The target was a PD(D/E)XK endonuclease domain-containing protein from a Chloroflexota bacterium, possibly represented here by a single domain. The site lay on strands and adjoining loops, where a hydrophobic patch was bordered by arginines. All structures and binding changes reported here were computational predictions rather than observations.

Target sequence: MESQMKRDTNLIGDLTEIEVTRALLRSGRRLLKPLASSERYDIAIDNGDGSLTRVQCKTGVLTAGRIVFRVCSTDGRRPRGVPYVGFVDAFAIFCPQNGKSYLVPLSVVANCRTMSALRAVPALNNQKRGIREAAEFEITSK

Starting minibinder, 73 residues: MKKITEEEFIALVKEYLGEDPEDIEPEDYDAIFDDEDLKPTEADAKQFIEAFKDDAPVLFANVGGNIYADVGQ

The binder's second helix lay against the target's Val61, Val68 and Met115, while the preceding acidic loop reached the target's Arg66 and Arg119. Each variant carried binder substitutions made in the baseline, the best design up to that point.

Changing Asp44 to Asn caused a large predicted loss in complex formation. This second-helix aspartate had rested against the target's Ala64, and the variant could not be placed reliably. Since asparagine is similar in size but neutral, the carboxylate probably mattered.

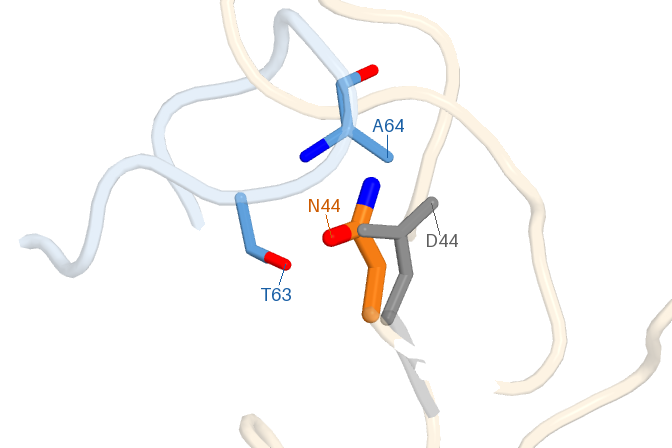
Asp44 to Asn, overlaid on the earlier pose near target Thr63 and Ala64, with the old side chain gray, the new one orange and target residues blue. Each close-up shows one of several predicted models, with close polar atoms joined by dashes; the discussion ignores those that don't recur across predictions.

With Asp37 changed to Asn, predicted affinity was lowered. The loop aspartate had formed a salt bridge with the target's Arg119 and a hydrogen bond to the backbone of its Leu124. No dependable pose remained, plausibly because an amide cannot supply that charge pairing.

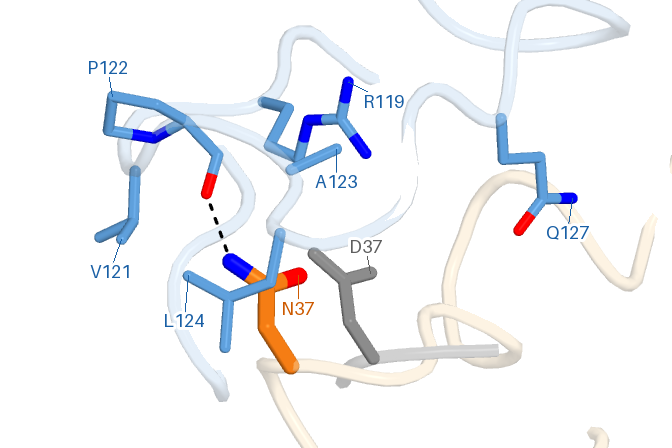
Asp37 to Asn, beside target Arg119 and Leu124.

The variant combining Tyr16 to Lys, Glu36 to Gln and Phe52 to Val decreased sharply in predicted affinity, and its placement was uncertain. Tyr16 and Glu36 had contributed little contact, whereas Phe52, in the second helix, had covered the target's Val61, Val68, Phe69 and Met115. Losing that ring was a likely, though unisolated, cause.

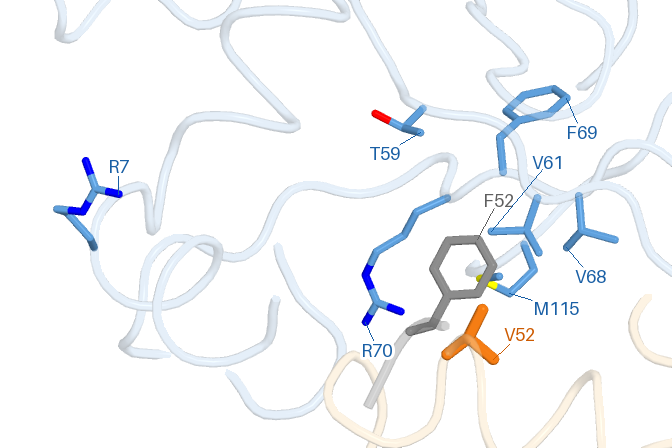
Phe52 to Val, among target Val61, Val68, Phe69 and Met115.

Together, Asp30 to Gly, Ile32 to Val and Phe48 to Val brought a predicted gain and became the baseline. In the loop, Gly30 and Val32 acquired backbone hydrogen bonds to the target's Thr114 and Arg66, respectively, while helical Val48 still reached the target's Val68 and Met115. The smaller residues may have let the loop settle closer, but their contributions could not be separated.

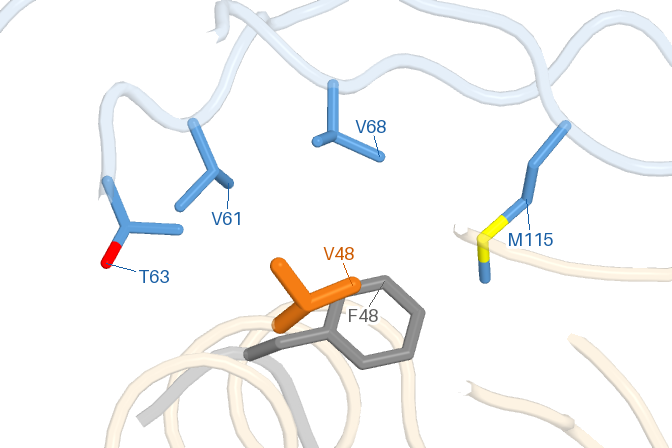
Phe48 to Val, beside target Val68 and Met115.

Ala31 to Tyr, Asp35 to Glu and Asp44 to Glu greatly lowered predicted affinity, leaving no credible pose. Asp35 had paired with the target's Arg66 and Arg119, and Asp44 now donated or accepted a hydrogen bond at its Thr63. Both charges were preserved, so the longer acids or the added bulk at the lightly engaged position 31 may have fitted poorly.

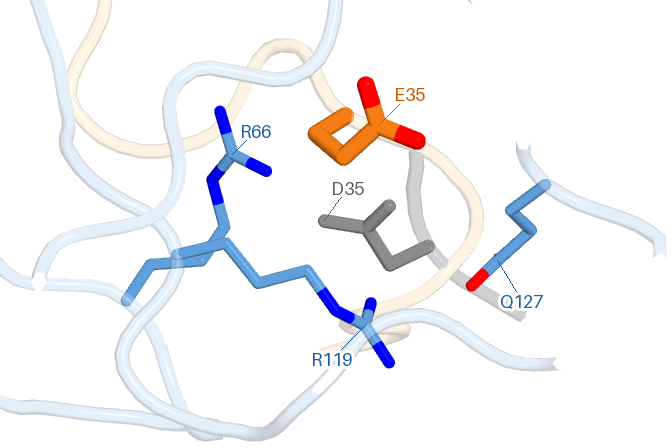
Asp35 to Glu, overlaid on the earlier pose near target Arg66 and Arg119.

Predicted affinity decreased with Val32 to Asp, Phe33 to Tyr and Asp70 to Tyr. Position 32 kept its backbone bond, and position 70 stayed out of contact. However, Phe33 had lain against the target's Thr63, Ala64 and Val68, whereas tyrosine only grazed its Arg66. The hydroxyl may have suited that surface poorly.

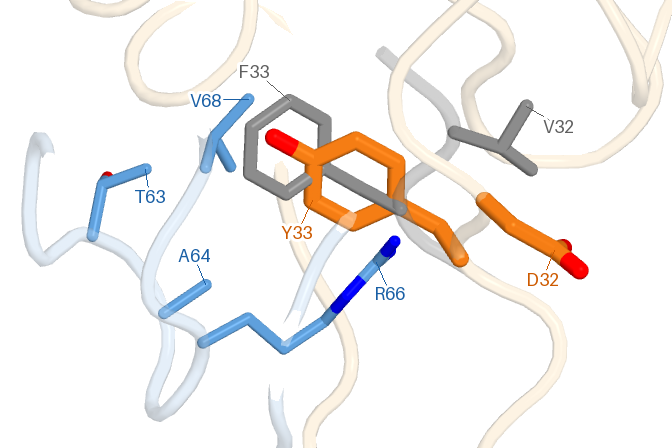
Phe33 to Tyr and Val32 to Asp, near target Thr63, Ala64, Arg66 and Val68.

Ala56 to Met made essentially no difference to predicted binding and was not retained. The longer loop side chain reached the target's Arg70, Cys72 and Thr114, but losses elsewhere, including the hydrogen bond from the binder's Asp44, may have offset this.

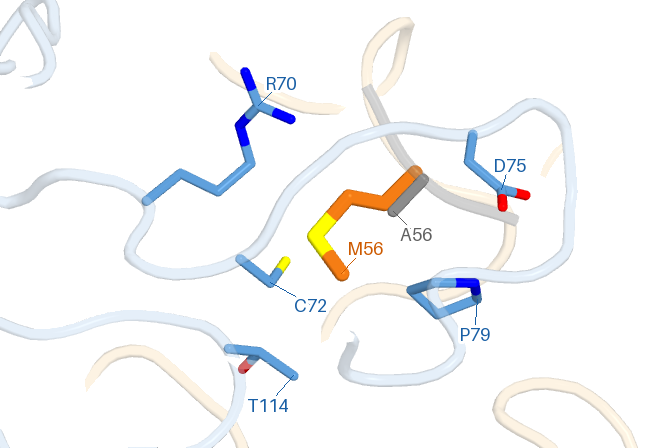
Ala56 to Met, near target Arg70, Cys72 and Thr114.

With Leu17 to Ile, Asp35 to Phe and Asp44 to His, predicted affinity was much lower and the pose was unresolved. Leu17, in the first helix, had been marginal. The other substitutions removed two interface carboxylates, including one that had bridged the target's Arg66 and Arg119, and either loss could have been responsible.

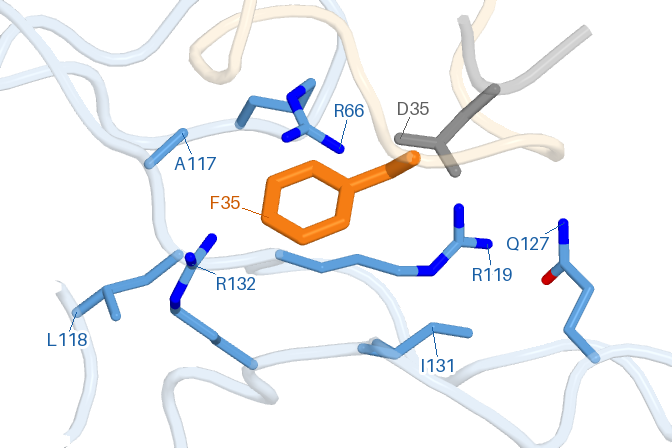
Asp35 to Phe, overlaid on the earlier pose near target Arg66 and Arg119.

The Ala56 to Ile variant's predicted affinity decreased. Isoleucine only brushed the target's Arg70 and Cys72, while the binder's Tyr29 and Asp44 lost hydrogen bonds. The branched side chain apparently disturbed the interface without the compensating reach of methionine.

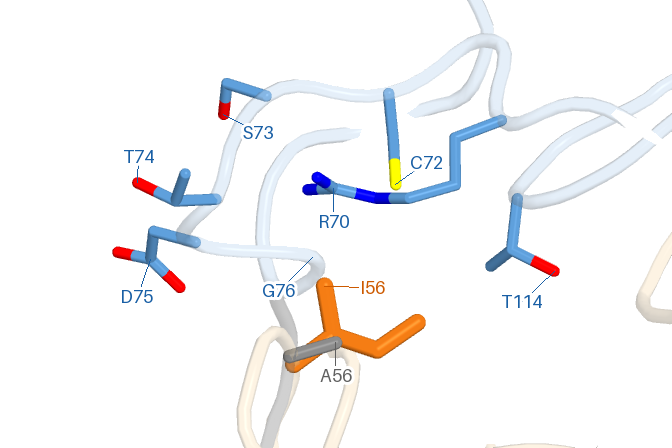
Ala56 to Ile, near target Arg70 and Cys72.

Leu17 to Phe, Glu19 to Pro and Asp44 to Arg produced a large predicted loss, with no reliable placement. Proline removed a loop salt bridge to the target's Arg113, and arginine reversed the charge beside its Thr63. The outcome was consistent with a need for Asp44, although the other substitutions may have contributed.

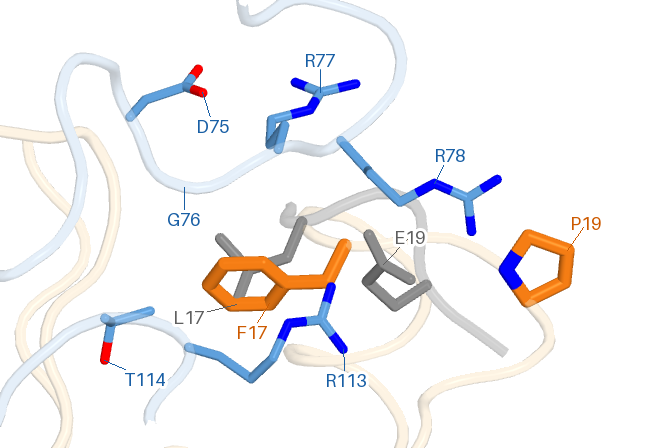
Leu17 to Phe and Glu19 to Pro, overlaid on the earlier pose near target Gly76, Arg113 and Thr114.

Glu36 to Asp, Ala51 to Ser and Pro57 to Asn raised predicted affinity and were carried forward. Asp36 made no persistent contact, Ser51 met the target's Val61 as alanine had, and Asn57 skimmed its Asp75 and Gly76. The binder's Tyr29 even lost hydrogen bonds, so the contacts did not explain the gain.

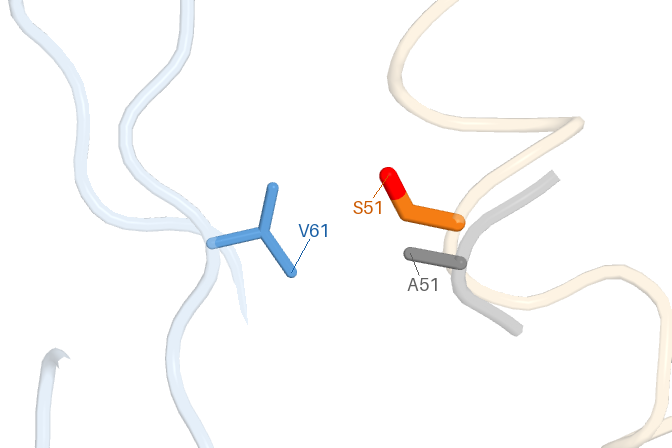
Ala51 to Ser, against target Val61.

The variant pairing Ile24 to Phe with Ala56 to Met decreased in predicted affinity. Both loop positions gained contacts, Phe24 with the target's Arg113 and Met56 with its Arg70 and Thr114. The binder's Val48, however, left the target's Met115, suggesting that peripheral packing came at a cost to the central patch.

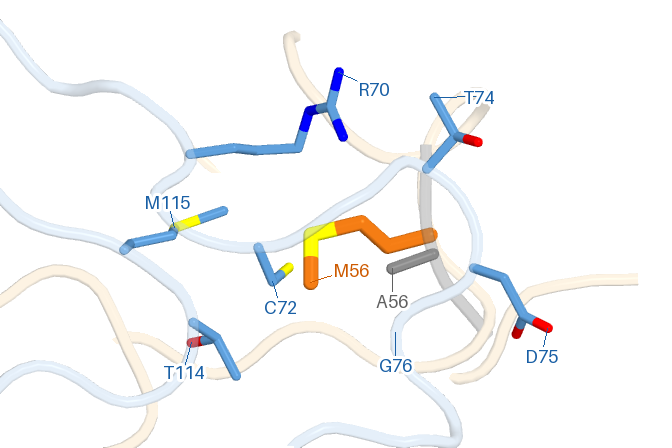
Ala56 to Met, near target Arg70 and Thr114.

Ile24 to Phe with Asp55 to Gln gave a predicted loss. Phe24 again met the target's Arg113, and Gln55 lay against its Arg70 as aspartate had. Removing a negative charge beside that arginine may have been unfavorable, but the substitution was not tested alone.

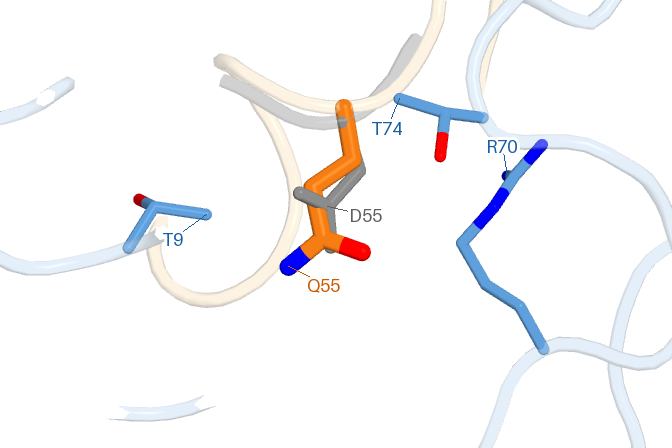
Asp55 to Gln, near target Thr9, Arg70 and Thr74.

With Phe33 to Leu, Leu38 to Ile and Phe52 to Tyr, predicted affinity was greatly lowered, and no trustworthy pose emerged. All three positions had packed against the target, with Leu38 at its Gly65, Arg119 and Val121. Conservative as they looked, these substitutions altered shape or polarity where the fit was probably close.

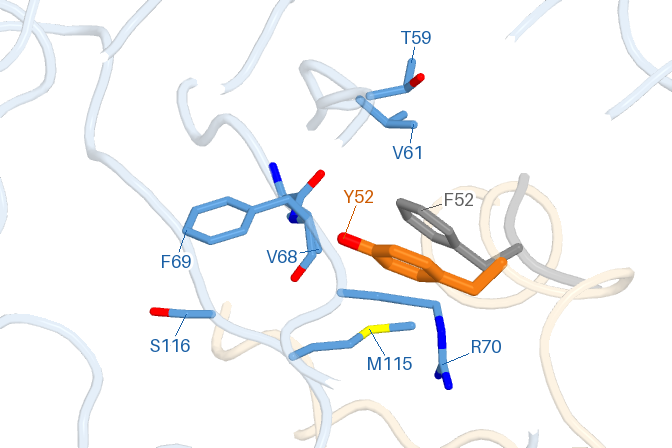
Phe52 to Tyr, overlaid on the earlier pose among target Val61, Val68, Arg70 and Met115.

Predicted affinity decreased when Asp55 to Gln accompanied Ala56 to Met. Gln55 hydrogen-bonded to the target's Arg70, and Met56 reached its Arg70, Cys72 and Thr114. Methionine alone had been neutral in an earlier baseline, which pointed tentatively to the lost charge.

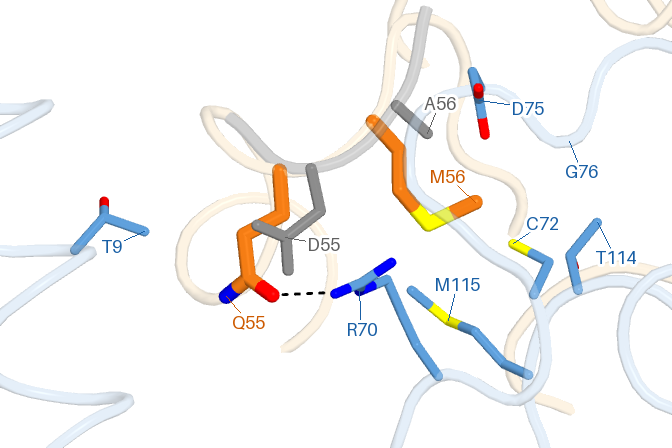
Ala56 to Met and Asp55 to Gln, near target Arg70, Cys72 and Thr114.

Leu38 to Ala, Asp55 to Glu and Ala56 to Pro caused a large predicted loss and left the pose undetermined. Alanine offered less surface to the target's Val121, while the longer acid and rigid proline may have reshaped the loop beside its Arg70. No single cause could be assigned.

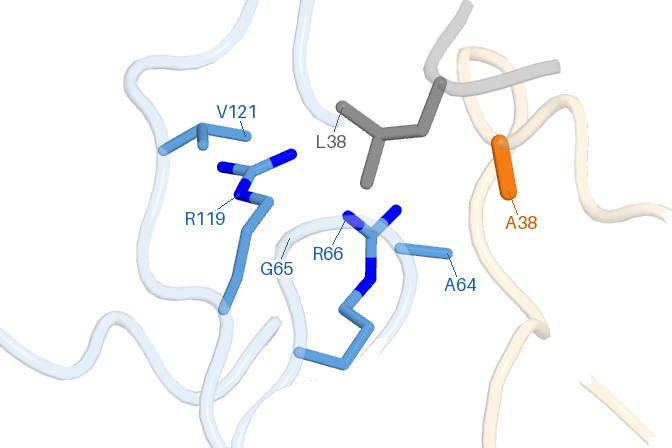
Leu38 to Ala, near target Gly65, Arg119 and Val121.

Leu38 to Pro with Gln47 to Leu raised predicted affinity and became the baseline. Pro38 nestled against the target's Ala64, Gly65 and Val121 and made a backbone hydrogen bond to its Arg66. Helical position 47 exchanged a hydrogen bond with the target's Thr63 for nonpolar contact with its Val61. The binder's Asp34 also engaged the target's Arg66 and Arg119. A stiffer loop, better hydrophobic coverage or both may have helped.

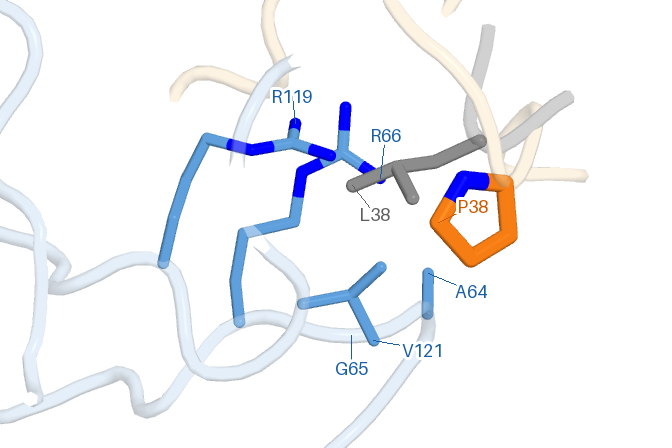
Leu38 to Pro, near target Ala64, Gly65, Arg66 and Val121.

The Glu19 to Ala variant's predicted affinity increased, and the substitution was kept. In this baseline, the glutamate had formed a salt bridge and a hydrogen bond with the target's Arg80, whereas alanine made no lasting contact. The contacts did not account for the improvement, but the peripheral salt bridge appeared dispensable.

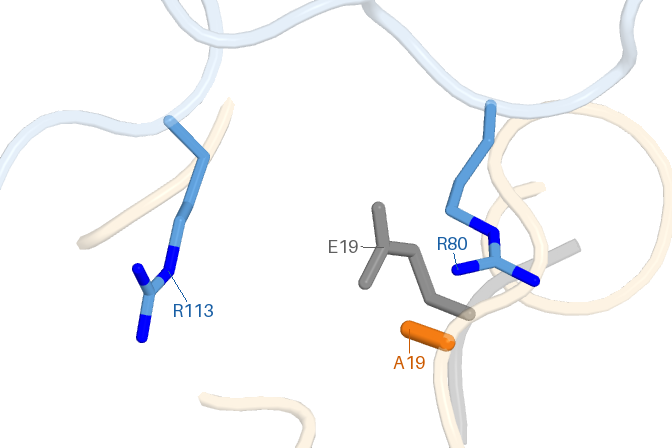
Glu19 to Ala, near target Arg80 and Arg113.

This variant was the best overall, with a confidently modelled interface and far better predicted binding than the starting design.

Final sequence: MKKITEEEFIALVKEYLGADPEDIEPEDYGAVFDDDDPKPTEADAKLVIESFKDDANVLFANVGGNIYADVGQ

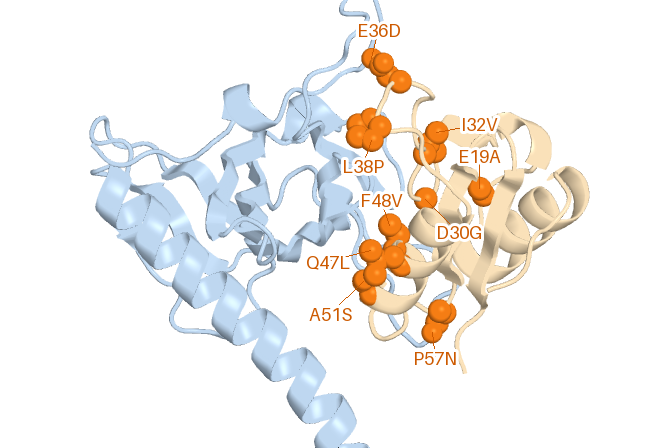
The final complex, with the target pale blue, the binder pale orange and side chains differing from the start shown as orange spheres.

Overall, the predictions favored nonpolar coverage of the target's Val61, Val68 and Met115 by the binder's Leu47, Val48 and Phe52, with Phe33 alongside. They favored aspartate at binder position 44, against the target's Thr63 and Ala64, where even asparagine was very costly. Near the target's Arg66 and Arg119, they favored a binder loop with short acidic side chains at positions 34 to 37, followed by Pro38. Backbone hydrogen bonds from the binder's Asp28 and Gly30 secured the target's Arg113 and Thr114, and the binder's Asp55 lay against its Arg70.

The substitutions to avoid were replacement of Asp44, neutralization of Asp37 and, on the weaker evidence of combined variants, changes to Phe33, Asp35, Phe52 or Asp55. Added bulk at binder positions 24 and 56 could create contacts, but brought no predicted gain in any variant tested.